Q: What is the target, and how does the starting design sit on it?

A: The target is a nuclear transport factor 2 family protein from Maribacter, possibly just one domain of it. The structures here are models, so every effect on binding is a prediction rather than a measurement.

Target: MKTSIFLLLWLPFMGLGQDVNQETQNELKALNERLFKEYTLNKNTKPLEECATEGFVLIAGNGMLETKDQAINGVDNVNVSEIKVQVDKVILSGNTGIVIGVLDMKGTIMGRPVPGKIRFSSTFLKFEDRWRLVTRTMTMMRRLE

Starting minibinder: DEDEEELMEEFEQYMKDYLKENNGIDFDNLDEDDEDAIKAAAAFAQMAAFFGDDMFEEFLAAR

The predicted pose of the binder on its target:
Amino acid sequence: MKTSIFLLLWLPFMGLGQDVNQETQNELKALNERLFKEYTLNKNTKPLEECATEGFVLIAGNGMLETKDQAINGVDNVNVSEIKVQVDKVILSGNTGIVIGVLDMKGTIMGRPVPGKIRFSSTFLKFEDRWRLVTRTMTMMRRLE
Amino acid sequence: DEDEEELMEEFEQYMKDYLKENNGIDFDNLDEDDEDAIKAAAAFAQMAAFFGDDMFEEFLAAR
């Protein structure tokens, strides 16, 4: 009788590692998508304000840096009507999660049409029970043939 | 190389001139502590990030 109870208790433990890893990947994918979509479609900076660390920077393909304050204050320049966030990979290592994918937007930025798809990486660190966005890179994918 | 630095400085000025003419952002008349200075810097960063390659080609064609 005790042997049967012991086996039942161990079965959940054997499955938890896989479920937690997939749940973490799904959590980061959803968080990353929410950050992009709220900013671009709804001009809502609140998710970024809450998630990004104060030292957050975005590294553009030309080497320019965009700070957190600049991203917040630049939201009105982004007039996107449609956005597709395609995640190609999630890298998990300890308390680090990196979401890598492609951004496909329809609209304008500063009145100019978005010229192509964007390769992104979003790097998150887990502080206590929260994933915080610490850096991003974005490079334009046009003329990649 | 000094020629490359001068070229990139000219390109930076080209982007600022573009933002002045097309978006009404005058980098020469900003107070660095002003909310408008932060917004101007954000616009420049976004312009460079999304359109830097296209604008550099435009700049070279216009030189």

The binder's second helix makes most of the contacts. Its A45 and A48 lie against the target's E66 and M64, its Q46 hydrogen-bonds to target Y39, G74 and N77, and its F50 and F51 rest on hydrophobic residues around target I109. Binder E58 forms a salt bridge with R112 in a target loop. From the first helix, Y18 and N23 hydrogen-bond to that loop.

Q: What does Y18H+F51W do?

A: The modelled interface deteriorates. Binder Y18 had hydrogen-bonded to target R112, while F51 lay against target I109, R112, P113 and P115. The mutant has no reliable pose. Histidine's shorter reach or tryptophan's bulk could be responsible, and the starting design remains the current lead.

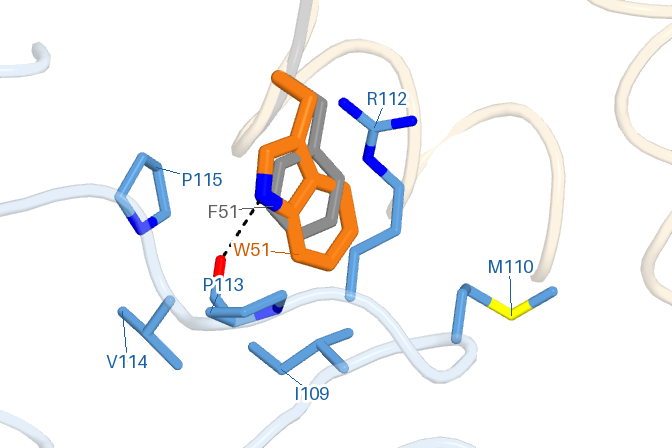
F51W beside target I109 and M110 through P115, with the old side chain gray, the new one orange and target residues blue. Each close-up shows one of several predicted models, with close polar atoms joined by dashes; the text goes by what most predictions agree on, which may be fewer bonds.

Q: And A49I, in the second helix?

A: Predicted affinity is much higher. Alanine only grazed target A60 and M140, whereas isoleucine presses against L58, A60 and E66 on the target's strands. Its larger hydrophobic side chain probably fills space that alanine left open. Binder F50 also trades target M105 for M138, and Q46 loses its bond to target Y39. This mutant becomes the current lead.

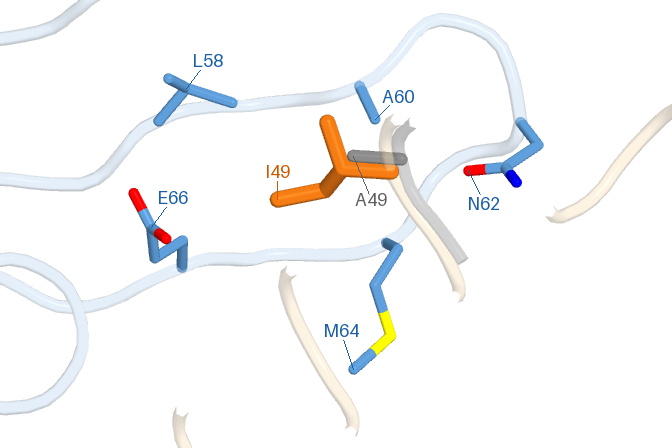
A49I with target L58, A60, N62, M64 and E66.

Q: How does the neighboring F50L fare?

A: It is computed to be unfavorable. Phenylalanine touched target I109, I118 and M138, and leucine keeps only I109. Although still hydrophobic, it seems too small to span this patch. New contacts from binder Y18 and M47 to target R112 do not make up the difference.

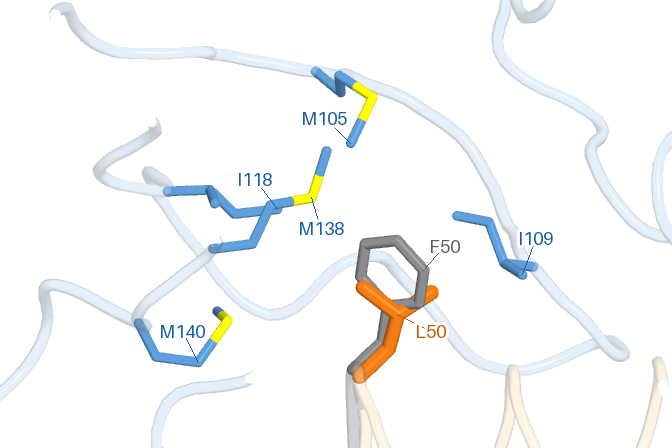
F50L with target M105, I109, I118, M138 and M140.

Q: What about I49N?

A: The modelled interface deteriorates sharply. Of isoleucine's partners on the target, L58, A60 and E66, asparagine retains only A60. The binder also loses the hydrogen bond from its A48 backbone to target N62, although Q46 regains target Y39. A polar amide is probably a poor substitute for hydrocarbon in this spot.

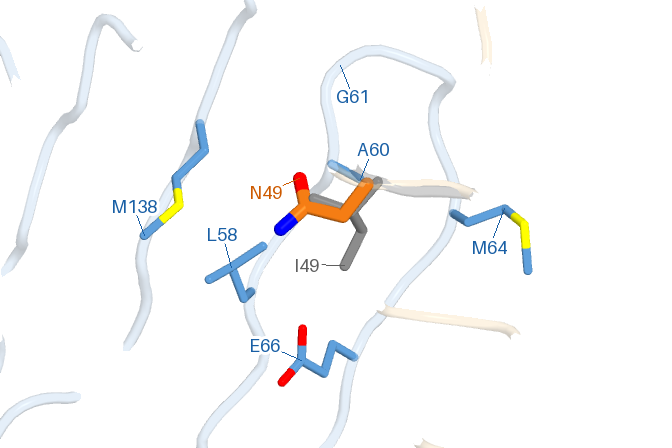
I49N with target L58, A60, G61, M64, E66 and M138.

Q: What happens with F50Y?

A: Predicted affinity is about the same. Tyrosine keeps target I109 and I118 and exchanges M138 for M105. Set beside the leucine result, this suggests that a broad aromatic ring matters, while the hydroxyl adds little. The current lead keeps F50.

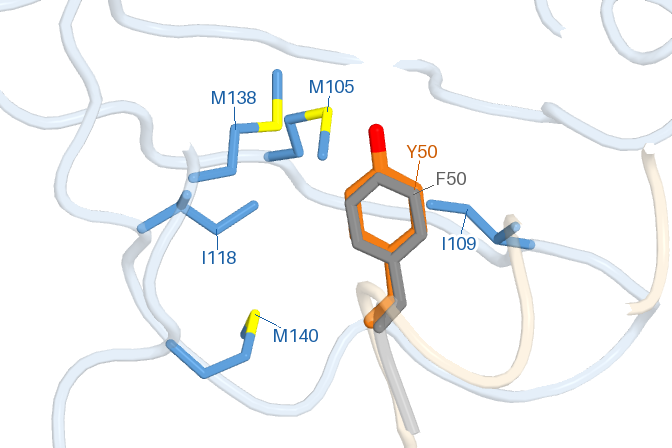
F50Y with target M105, I109, I118, M138 and M140.

Q: What comes of A45V+F51H?

A: The modelled interface improves. Valine sits against target E66, as alanine did. Histidine gives up phenylalanine's contacts with target P113 and P115, but stays against R112 and hydrogen-bonds to the backbone of I109, which phenylalanine's ring cannot do. Binder Y18 and M47 also engage R112, while F44 leaves target M64 and I49 leaves target L58. The new backbone bond is a plausible contributor, but neither mutation can be credited alone. Both enter the current lead.

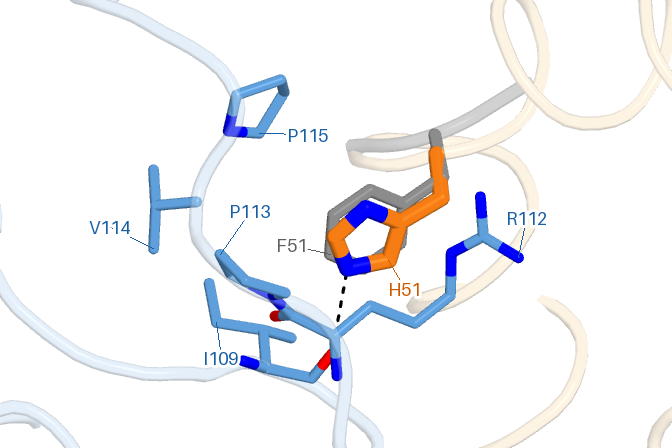
F51H with target I109, R112, P113, V114 and P115.

Q: How about A41D+F50W?

A: There is no appreciable change in predicted affinity. Binder A41 hardly reached target Q70, and aspartate now hydrogen-bonds to it. Tryptophan keeps phenylalanine's three partners and adds target M105 and M140. The patch appears to have room for a larger ring, but these extra contacts bring no net gain, and the pair is not kept.

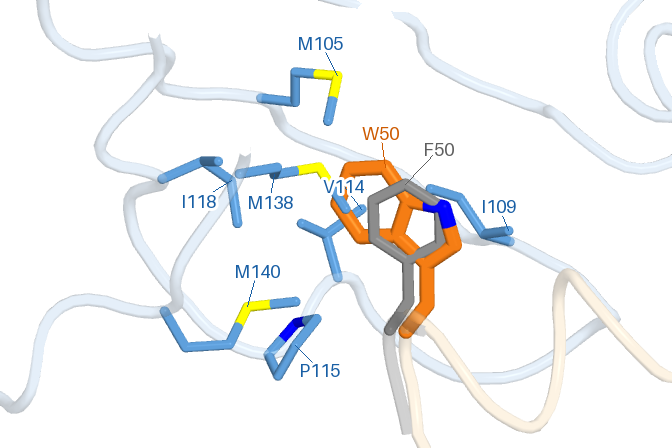
F50W with target M105, I109, V114, P115, I118, M138 and M140.

Q: And K39E+H51N?

A: The pair is computed to be strongly unfavorable, and the binder can no longer be placed with confidence. Binder K39 only brushed target N73, whereas H51 bonded to the I109 backbone and leaned on R112. Asparagine may be unable to replace the ring in both roles, but reversing the charge at position 39 could also matter.

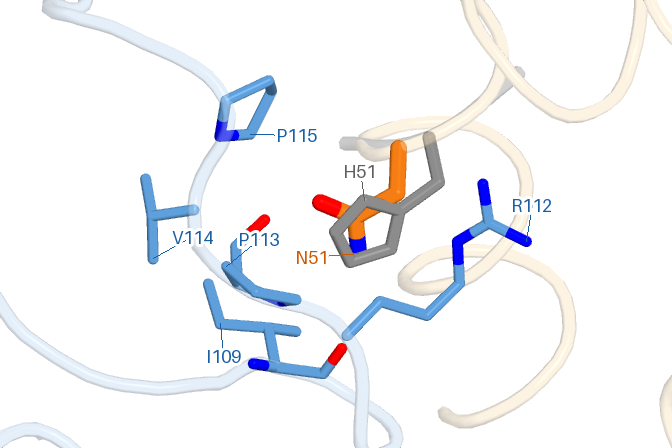
H51N, overlaid on the earlier design's pose, with target I109, R112, P113, V114 and P115.

Q: What does N23F+D54E give?

A: The modelled interface holds about steady. In the binder's first helix, phenylalanine lies against target M110, as asparagine did. In the second, the longer glutamate moves the salt bridge from target R142 to R112. One charge pair replaces another, which may explain the even result, and the current lead stays.

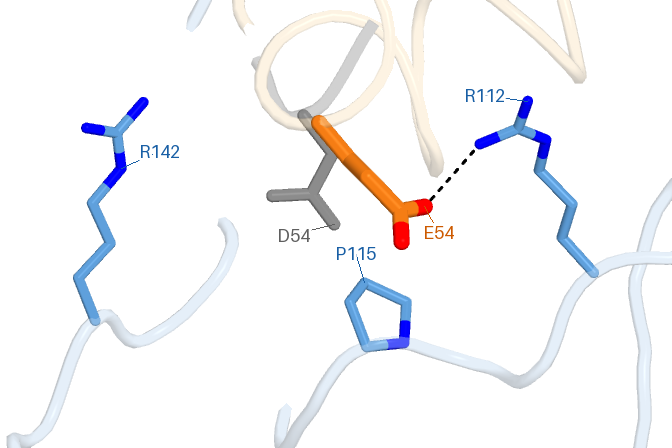
D54E with target R112, P115 and R142.

Q: What is the effect of I38A?

A: It is computed to be roughly neutral. Isoleucine rested on N73 in a target helix, and alanine only skims D69 and N73. The salt bridge from binder D54 to target R142 also disappears. Neither contact seems essential, though the mutation is not adopted.

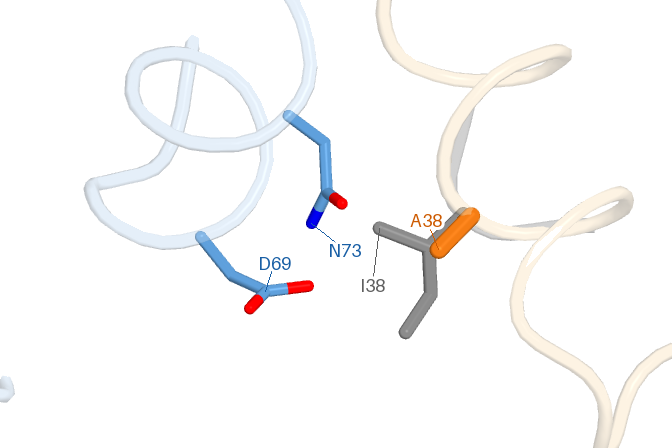
I38A with target D69 and N73.

Q: And D54E on its own?

A: Predicted affinity hardly moves. The salt bridge again switches from target R142 to R112, and binder I49 loses touch with target E66. Either acid seems to serve between these arginines, which also suggests that N23F had little effect in the earlier pair.

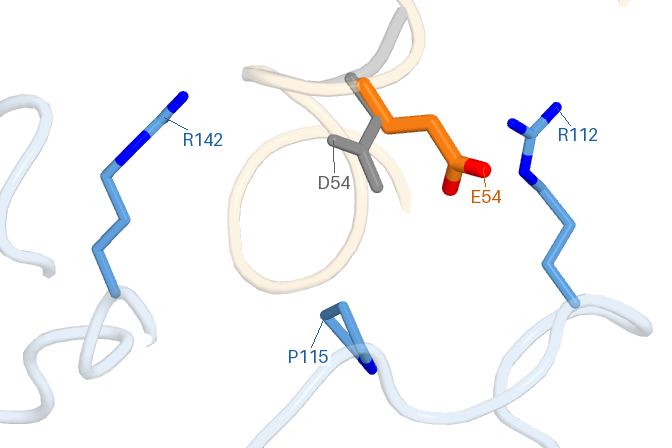
D54E alone, with target R112, P115 and R142.

Q: How does Y18L+K39M turn out?

A: Predicted affinity is far lower, and no dependable pose emerges. Leucine cannot make binder Y18's hydrogen bond to target R112, and methionine removes the charge of K39, which lay near target N73. Every mutant altering either position has lost its pose, but each carried a second mutation, so the cause is unresolved.

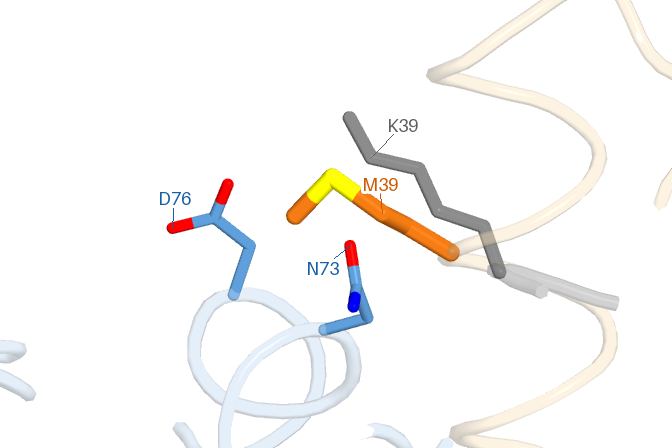
K39M, overlaid on the earlier design's pose, with target N73 and D76.

Q: What about E58Y, near the end of the second helix?

A: This one is computed to be highly unfavorable. Binder E58 formed a salt bridge with target R112, and with tyrosine there the model finds no convincing placement. Because this is a single mutation, position 58 is clearly implicated. The likely reason is the loss of a negative charge facing the arginine, though the ring's bulk may contribute.

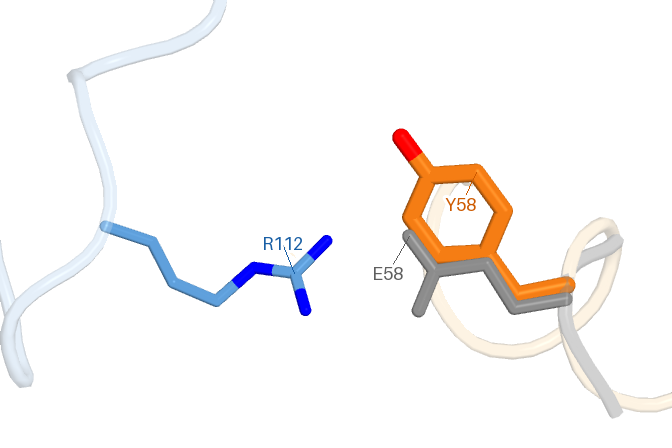
E58Y, overlaid on the earlier design's pose, with target R112.

Q: What does M55Y do?

A: The modelled interface deteriorates markedly. Methionine and tyrosine both make only glancing contact with target R112, so their own contacts do not explain it. Elsewhere, binder Y18 loses its bond to R112, N23 leaves target M110, and I49 leaves target E66. The rigid ring may disturb how the binder's helices sit together.

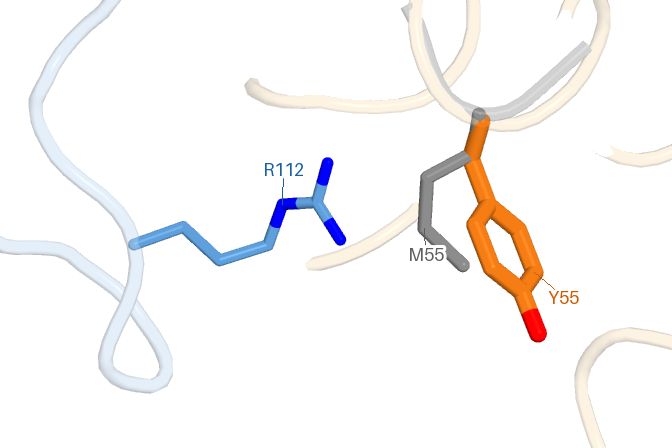
M55Y with target R112.

Q: And N23V+V45L?

A: Predicted affinity is substantially lower. Valine at binder position 23 still touches target M110. Leucine at 45 keeps target E66 and adds M64 and Q70. However, binder Y18 shifts from R112 to the M110 backbone, M47 leaves R112, and I49 leaves E66. Leucine may wedge the helix out of place, or valine, a weak helix former, may unsettle the first helix. The pair cannot distinguish these possibilities.

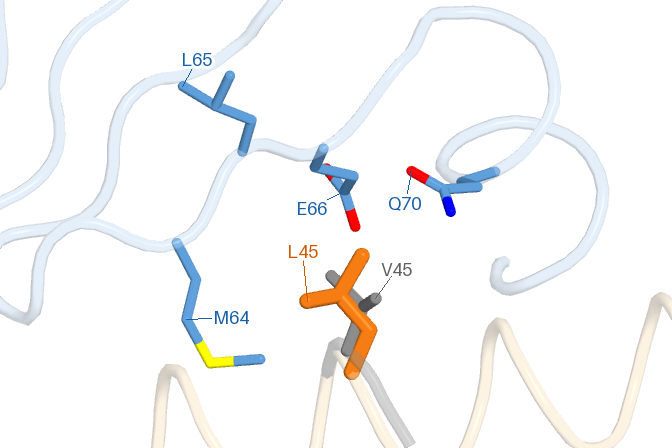
V45L with target M64, L65, E66 and Q70.

Q: How does V45T compare?

A: The modelled interface is essentially unchanged. Threonine sits against target E66 just as valine did. The two have nearly the same shape, so size may matter more here than polarity. The current lead keeps valine.

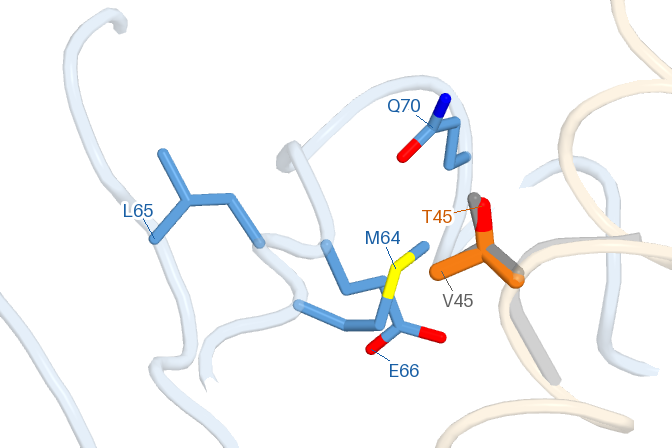
V45T with target M64, L65, E66 and Q70.

Q: Which design is best overall?

A: It is the one carrying A45V+A49I+F51H. Its modelled pose is confident, and its predicted affinity is far higher than the starting design's.

Final design: DEDEEELMEEFEQYMKDYLKENNGIDFDNLDEDDEDAIKAAAAFVQMAIFHGDDMFEEFLAAR

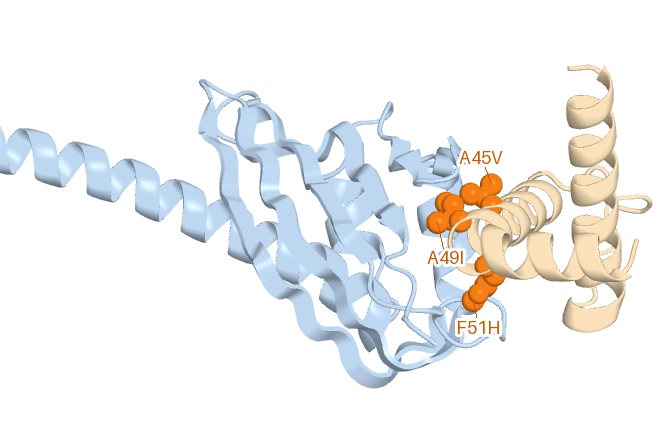
The whole final complex, with the target pale blue, the binder pale orange and the side chains that differ from the start as orange spheres.

Q: What does this target want from a binder?

A: The predictions favor a helix with a sizeable hydrophobic side chain at binder position 49, against target A60 and E66, and an aromatic ring at 50, against target I109 and I118. They also favor keeping glutamate at 58 opposite target R112, and methionine at 55.

Histidine at 51, bonded to the target backbone, is favored together with valine at 45, where threonine does about as well. Binder Q46 supplies hydrogen bonds to target G74 and N77, although it is never varied. Positions 38 and 54 tolerate the substitutions tried.

The models argue against alanine or asparagine at 49, leucine at 50, and tyrosine at 55 or 58. Replacing Y18 or K39, putting tryptophan or asparagine at 51, or combining N23V with V45L also looks risky, though that evidence comes only from paired mutations.